Redesigning a minibinder for a Bacteroidales cofactor biosynthesis protein

The target is a dinitrogenase iron-molybdenum cofactor biosynthesis domain-containing protein from Bacteroidales: MIIAISIDKEDNLDQPVSENFGRSQWFCLYNTDTKIVRFIENIAGAAKQNAGIKTINFLLELNVDIVVSGRFGTIATVLLREKNIQIIIPQKTKILSEIINQLKNQKL

The starting design is a minibinder of 80 residues: METEEEMERRFRRLLLKAIRILRKRGSNPTLEEVYSYYDEVASDEPVPPPEYLAVVSRYMKLFKKMTIDEILAYLERVEQ

The site centers on the spot where a target loop, running through Arg71 and Gly73, turns into a helix that begins with Thr74, Ile75 and Ala76 and continues through Thr77, Val78, Arg81 and Glu82. The binder's second and third helices lie against this region, and the second also reaches the target's Arg23, Asn50 and Ile53.

All the complexes described here are computer models, so every binding outcome is a prediction rather than a measurement. Each variant is built on the best design up to that point, called the parent sequence, and substitutions always refer to the binder.

1. Problem: Binder Phe11, in the first helix, grazes target Ile75, while Tyr35, in the second, rests against it. What happens with F11R and Y35R together? Solution: The variant is far less likely to bind, by the model, and finds no reliable placement on the target. Two positive charges are probably poor replacements for aromatic rings beside a hydrophobic isoleucine, though their effects cannot be separated. The starting design remains the parent sequence.

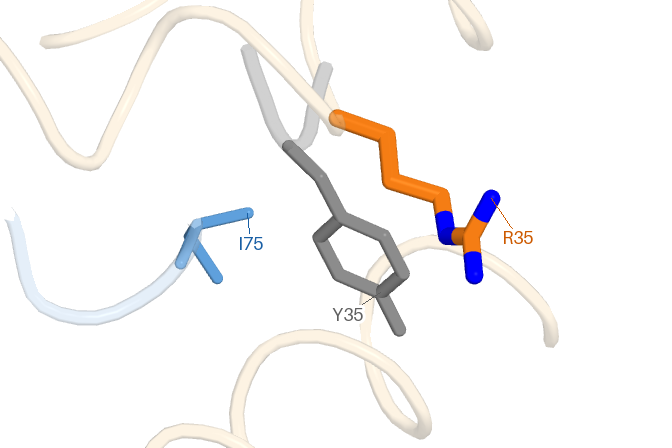
Y35R beside target Ile75, with the old side chain in gray, the new one in orange and the target in blue. Dashes in these pictures mark polar contacts in a single prediction; a bond that most other predictions lack is treated as absent in the text.

2. Problem: Val56, in the binder's third helix, sits against target Thr74. How does V56A fare? Solution: It comes out ahead in the prediction and becomes the parent sequence. Ala56 only brushes target Thr74 and Val78, but binder Phe11 now meets target Ile75, and the backbone of binder Glu45 forms a hydrogen bond to target Arg71. The smaller side chain may let the surrounding surfaces settle closer together.

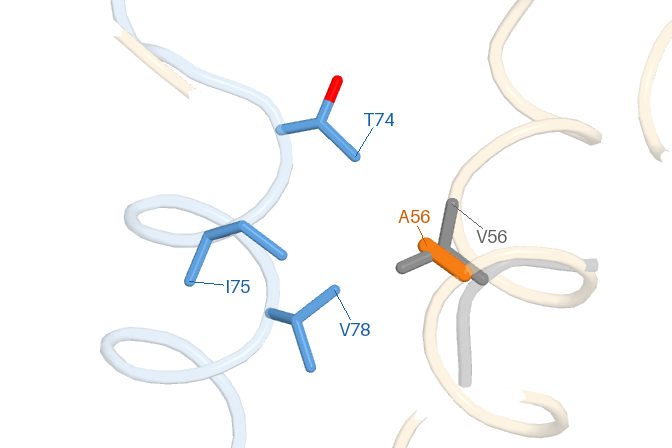
V56A with target Thr74, Ile75 and Val78.

3. Problem: In the binder's second helix, Asp39 touches target Gly73 and Ile75 and hydrogen bonds to the backbone of Thr74, Ile75 and Ala76. Its neighbor Glu40 forms a salt bridge with target Arg23. What do D39R and E40K do? Solution: The prediction puts this variant far behind, with no dependable bound arrangement, and it is dropped. The first turn of a helix exposes backbone NH groups that suit a carboxylate, which arginine lacks, and lysine could repel target Arg23. Either reversal might be responsible.

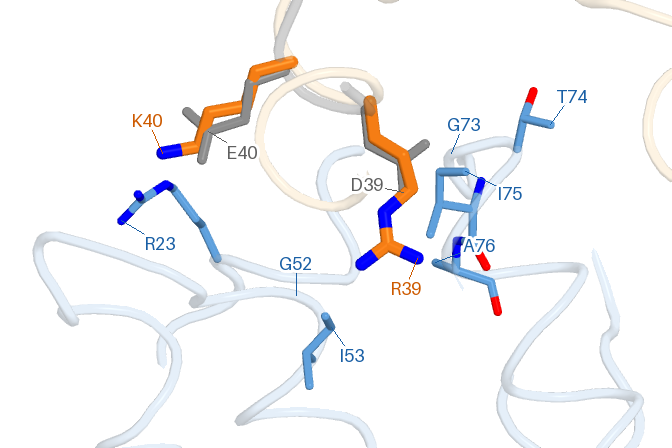
D39R and E40K laid onto the earlier design's pose, near target Arg23 and Gly73 through Ala76.

4. Problem: Binder Leu31, in the second helix, has no lasting contact with the target. Does L31V matter? Solution: The variant finishes about level in the prediction, so the parent sequence stays. Valine makes no regular contact either, and swapping one hydrophobic side chain for another away from the site apparently changes little.

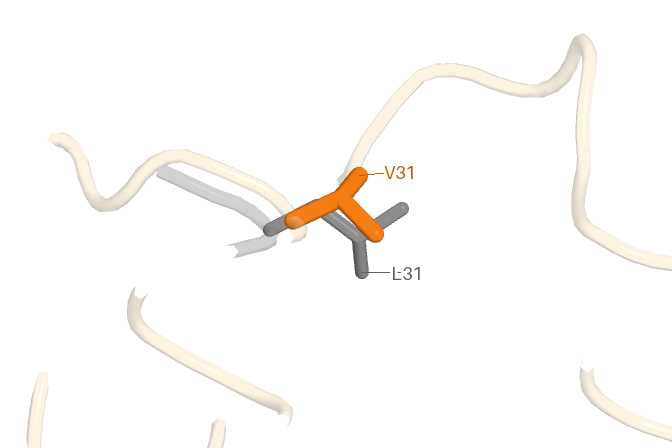
L31V, with no target residue close enough to be drawn.

5. Problem: Binder Glu32, in the second helix, leans on target Ile53, and binder Ala56 lightly touches target Thr74 and Val78. What follows from E32R and A56L? Solution: By the model, binding becomes much less likely, and neither substitution is kept. Arg32 still meets target Ile53, and Leu56 presses on target Val78. Binder Glu45 gains a hydrogen bond to target Thr74, but binder Leu53 loses its contact there. Bulk at 56 may wedge the helices apart, which would fit alanine's advantage over valine, although the charge reversal could also contribute.

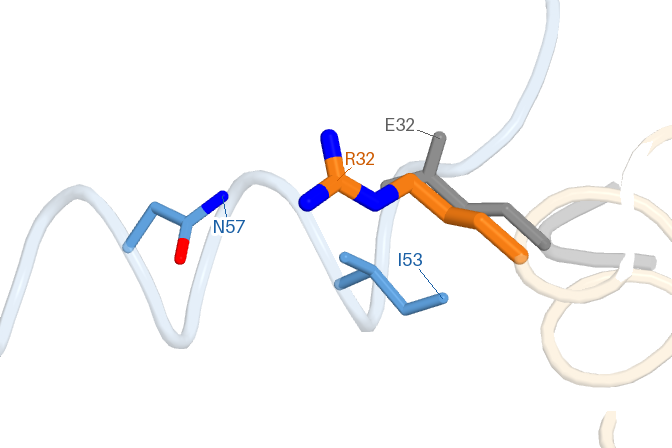
E32R with target Ile53 and Asn57.

6. Problem: Pro48, in the loop between the binder's second and third helices, skims target Thr74. Ser57, in the third helix, just reaches target Val78 and Glu82. How do P48I and S57A perform? Solution: The pair is more likely to bind, by the model, and both enter the parent sequence. Ile48 lies against target Gly73 and Thr74, and Ala57 against target Val78. The added nonpolar packing seems to outweigh the loss of backbone hydrogen bonds from binder Ser43 and Glu45 to target Arg71.

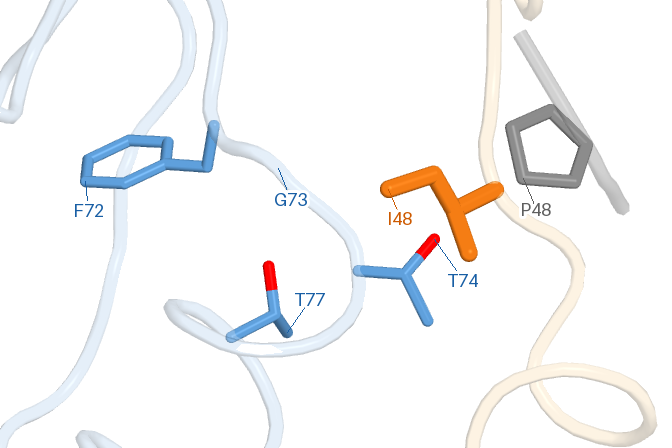
P48I with target Phe72, Gly73, Thr74 and Thr77.

7. Problem: Leu53, in the binder's third helix, spans target Thr74 and Thr77. What is the effect of L53N? Solution: This variant falls behind in the prediction, so leucine stays. Asn53 reaches only Thr77 of that pair, and the return of the backbone hydrogen bonds from binder Ser43 and Glu45 to target Arg71 does not compensate. Leucine probably covers the threonines' nonpolar surfaces better than a polar amide can.

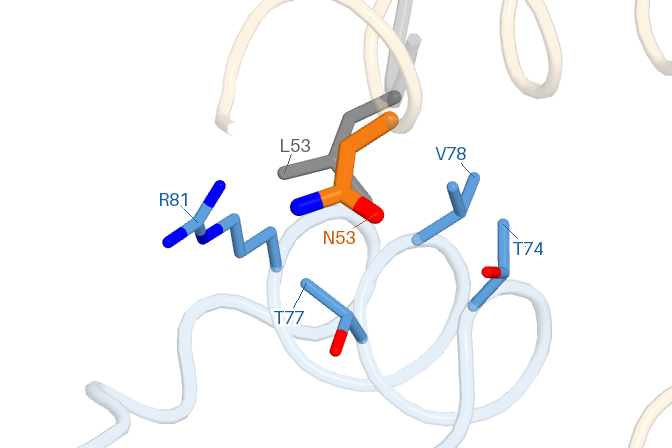
L53N with target Thr74, Thr77, Val78 and Arg81.

8. Problem: Binder Asp39 sits against target Gly73 and Ile75 and bonds to the backbone of Thr74 through Ala76. What does D39L do on its own? Solution: It leaves the design far less likely to bind, by the model, and is discarded. No convincing complex emerges. Leucine is branched like aspartate, but its side chain cannot accept hydrogen bonds, so the likely loss is the carboxylate that caps the target helix.

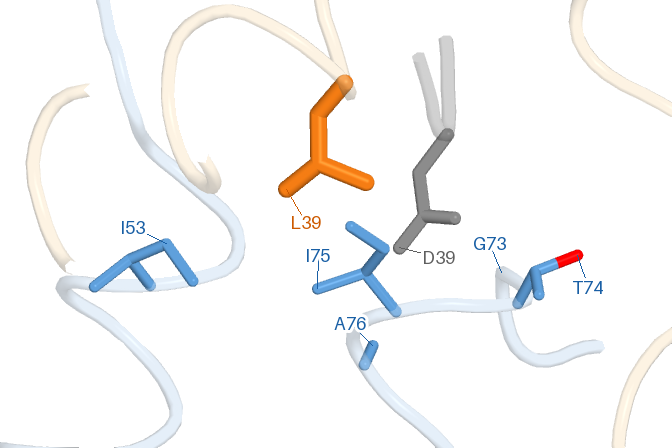
D39L with target Ile53 and Gly73 through Ala76.

9. Problem: Binder Ile48 covers target Gly73 and Thr74, and binder Leu53 covers target Thr74 and Thr77. How does the design respond to I48Y and L53W? Solution: It comes out behind in the prediction, and the parent sequence stands. Tyr48 only grazes target Thr74, while Trp53 leaves that residue and lies along target Thr77, Val78 and Arg81. Binder Ser43 regains its backbone bond to target Arg71. The rings may be too large to fit around the threonine as the aliphatic side chains do.

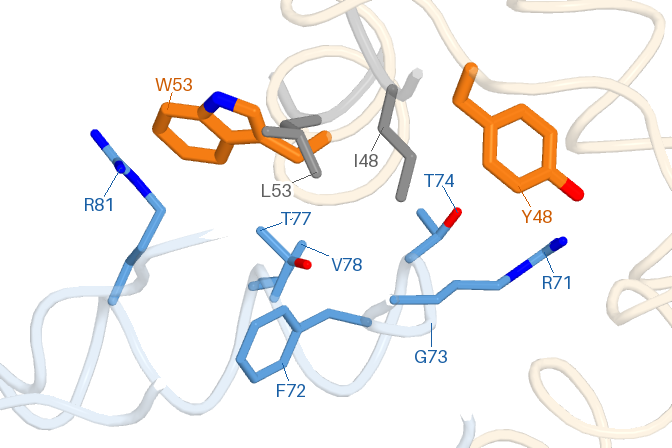
I48Y and L53W with target residues including Gly73, Thr74, Thr77, Val78 and Arg81.

10. Problem: With binder Ile48 and Leu53 still sharing target Thr74, what comes of I48S and L53F? Solution: The model makes this variant less likely to bind, and it is set aside. Phe53 keeps the contacts with target Thr74 and Thr77, but Ser48 no longer holds on to the target. Lost packing at 48 is a plausible cause, though a cost from phenylalanine cannot be excluded.

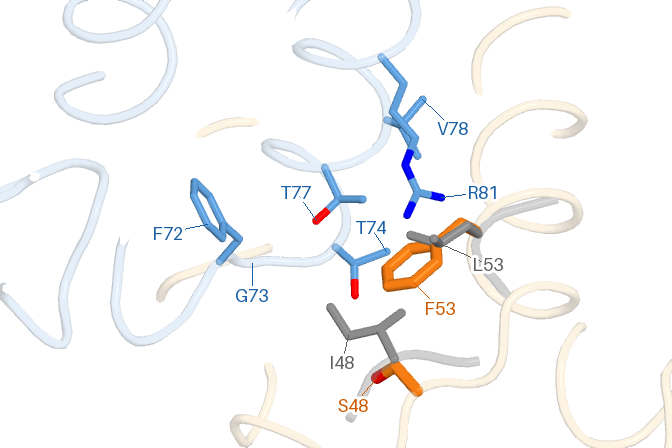
I48S and L53F with target residues including Gly73, Thr74 and Thr77.

11. Problem: Binder Glu32 touches target Ile53, while Pro50, at the start of the binder's third helix, has no regular target partner. What do E32D and P50E bring? Solution: Together they move ahead in the prediction and are carried forward. Asp32 retains the contact with target Ile53, and Glu50 forms a salt bridge with target Arg81. That charge pair is an appealing explanation, but neither substitution is tested alone.

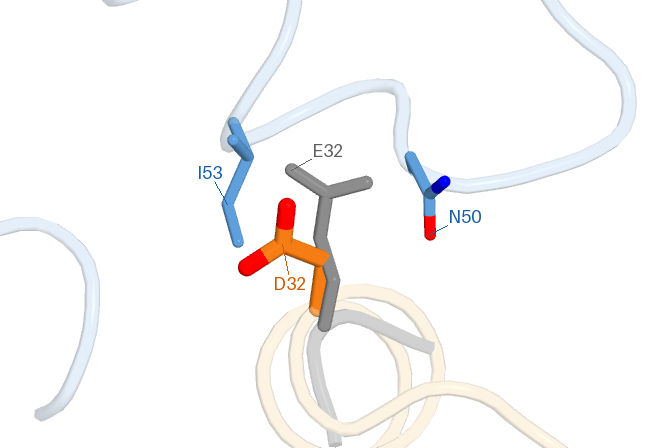
E32D with target Asn50 and Ile53.

12. Problem: Binder Tyr38, in the second helix, rests on target Ile75, next to the cap made by binder Asp39. Where do Y38H and D39Q leave the design? Solution: It lands far behind in the prediction, and both are rejected. His38 still touches target Ile75, but Gln39 keeps its backbone hydrogen bond only with target Ala76. Binder Glu33 loses a backbone bond to target Asn50, while binder Lys64 gains a salt bridge to target Glu82. A longer, neutral amide probably caps the helix poorly, and histidine may add its own penalty.

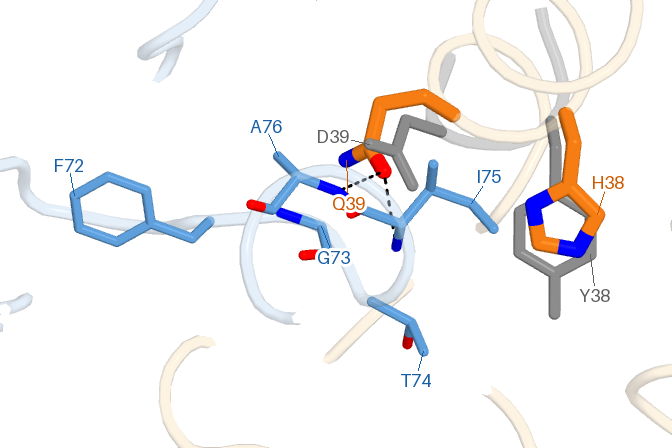
Y38H and D39Q with target Phe72 through Ala76.

13. Problem: In the binder's loop, Ser43 brushes target Arg71, and Pro46 brushes target Arg71 and Ile89. What changes with S43P and P46S? Solution: The variant is about as likely to bind as before, by the model, and is not adopted. Pro43 has no persistent contact, Ser46 keeps the same faint ones, and binder Asp44 now rests on target Arg71. These small shifts appear to balance out.

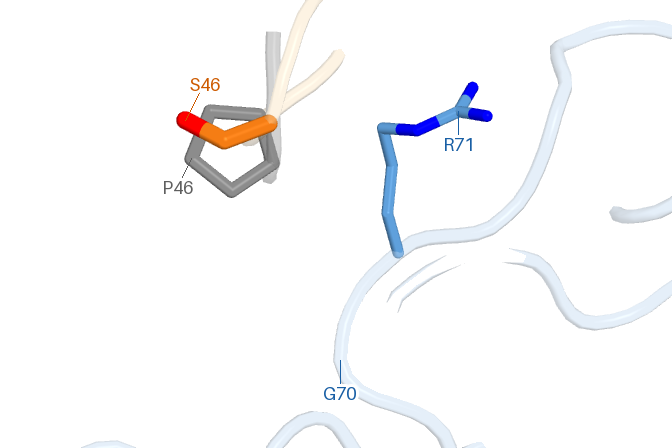
P46S with target Gly70 and Arg71.

14. Problem: Binder Leu53 lies across target Thr74 and Thr77, and binder Ala57 meets target Val78. What is the result of L53W with A57Q? Solution: The variant trails the parent sequence by a wide margin in the prediction and goes no further. Trp53 again trades target Thr74 for Val78 and Arg81 while keeping Thr77. Gln57 still touches target Val78, and binder Glu33 loses its backbone bond to target Asn50. Two enlarged side chains a helical turn apart may crowd the same patch.

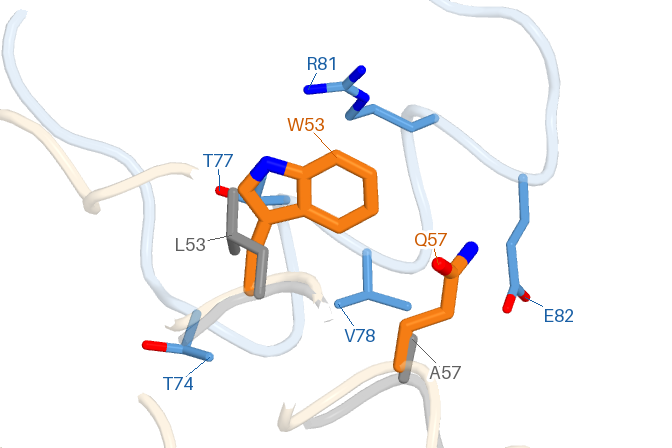
L53W and A57Q with target Thr74, Thr77, Val78, Arg81 and Glu82.

15. Problem: Binder Pro46 makes only glancing contact with target Arg71 and Ile89, and its loop neighbor Val47 makes none that lasts. How do P46N and V47P turn out? Solution: By the model, this variant is more likely to bind, and it becomes the parent sequence. Asn46 hydrogen bonds to the backbone of target Gly70 and lies against Arg71, while Pro47 skims target Ile89. Binder Asp44 adds a backbone bond to target Arg71, and binder Lys64 pairs with target Glu82. Asparagine offers a polar side chain that proline lacks, and the new proline may steady the loop.

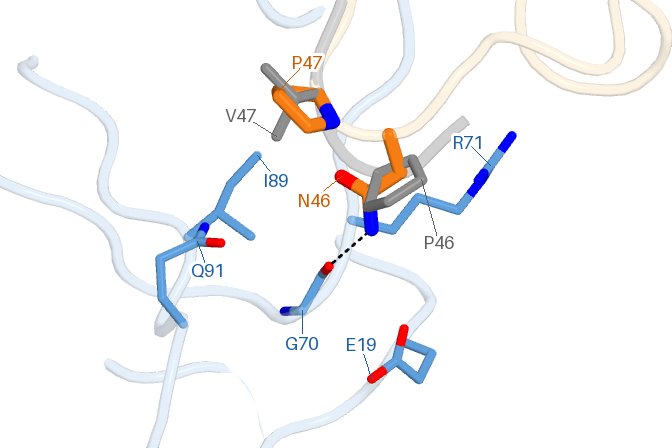
P46N and V47P with target residues including Gly70, Arg71 and Ile89.

16. Problem: Binder Asn46 now engages target Gly70 and Arg71. What does N46G do? Solution: It drops behind in the prediction, so asparagine is retained. Gly46 has no stable contact, binder Asp44 loses its bond to the backbone of target Thr74, and binder Lys64 parts from target Glu82. This single substitution suggests that the asparagine side chain helps position the loop, although glycine's flexibility may also be costly.

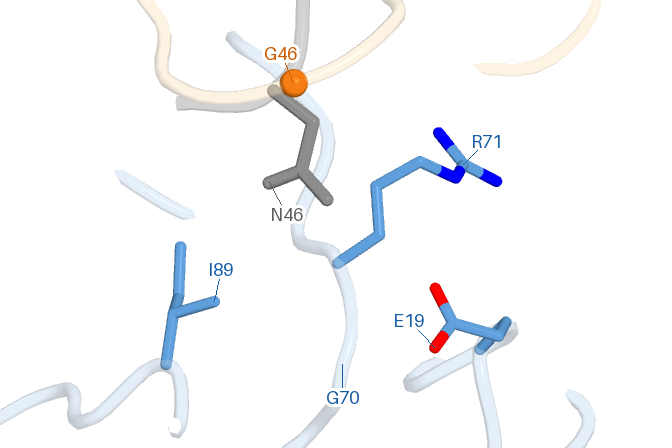
N46G with target Glu19, Gly70, Arg71 and Ile89.

17. Problem: Binder Asp39 caps the target helix. In the binder's loop, Asp44 hydrogen bonds to both the side chain and backbone of target Thr74 and uses its own backbone to bond with target Arg71. What happens under D39F and D44Q? Solution: Binding is far less likely, by the model, which yields no trustworthy placement, and the parent sequence is unchanged. Phenylalanine cannot supply the cap, consistent with the other replacements at 39. The share due to Gln44 is unknown.

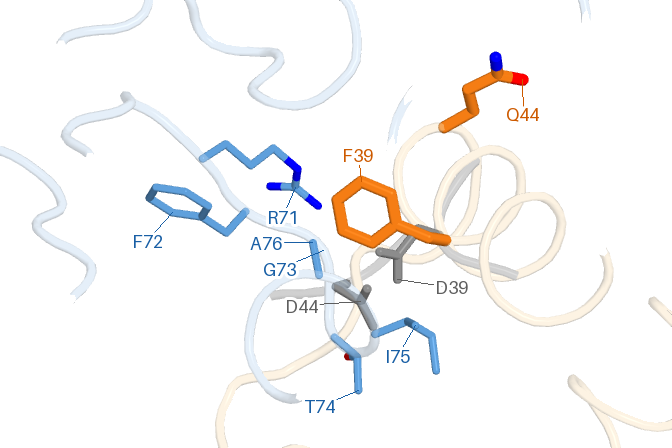
D39F and D44Q laid onto the earlier design's pose, with target Arg71 through Ala76.

18. Problem: Met7, in the binder's first helix, has no sustained target contact, while binder Asp44 bonds to target Arg71 and Thr74. How do M7L and D44E compare? Solution: The prediction is essentially a tie, and the parent sequence is kept. Leu7 stays off the interface. Glu44 preserves the bonds to target Arg71 and the Thr74 side chain but loses the one to the Thr74 backbone, suggesting that this particular bond is dispensable.

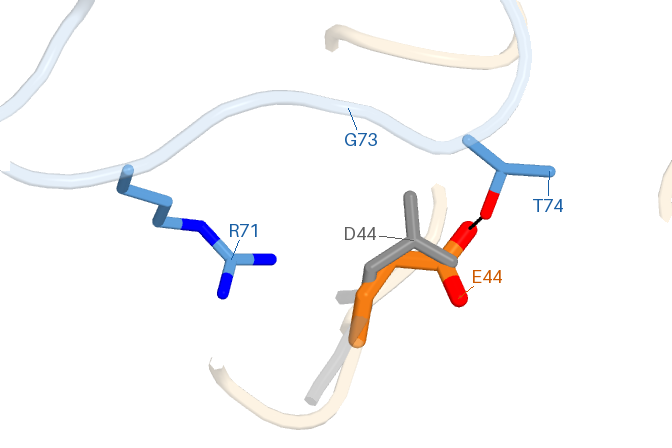
D44E with target Arg71, Gly73 and Thr74.

The best design overall is variant 15, which carries E32D, P46N, V47P, P48I, P50E, V56A and S57A. It comes out far ahead of the starting design in the prediction, and its interface is modeled with confidence.

Its sequence is: METEEEMERRFRRLLLKAIRILRKRGSNPTLDEVYSYYDEVASDENPIPEEYLAVAARYMKLFKKMTIDEILAYLERVEQ

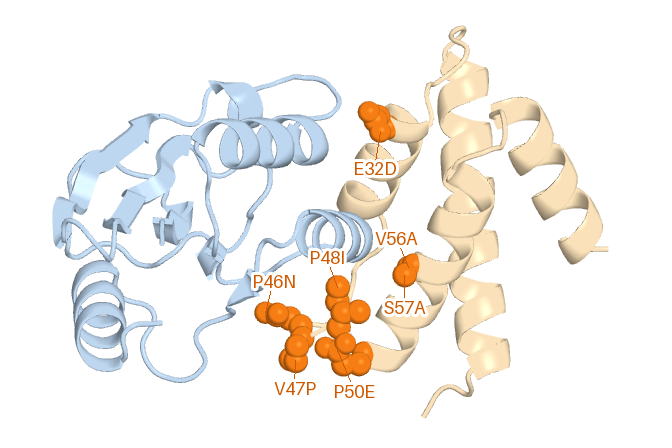
The final complex, with the target in pale blue, the binder in pale orange and the side chains that differ from the start as orange spheres.

Above all, the predictions favor an aspartate at binder position 39, where it caps the backbone of target Thr74, Ile75 and Ala76. Every variant that replaces it falls far behind, including one with no other change. Around this anchor, binder Phe11, Tyr35, Tyr38 and Met60 give target Ile75 a hydrophobic enclosure.

Along the target helix, the favored designs have medium aliphatic side chains, binder Ile48 and Leu53, against target Thr74, and small alanines at binder positions 56 and 57 near target Val78. In the binder's loop, they have Asn46 reaching the backbone of target Gly70, followed by proline, and either acidic residue seems acceptable at 44. At the edges, binder Glu40, Glu50 and Lys64 complement target Arg23, Arg81 and Glu82, respectively, though none of these salt bridges is tested in isolation.

The predictions argue most directly against giving up the binder's Asp39, putting polar asparagine at 53 or removing the side chain at 46. Paired substitutions also caution against arginines beside target Ile75, serine or tyrosine at binder position 48, and extra bulk at binder positions 53, 56 and 57.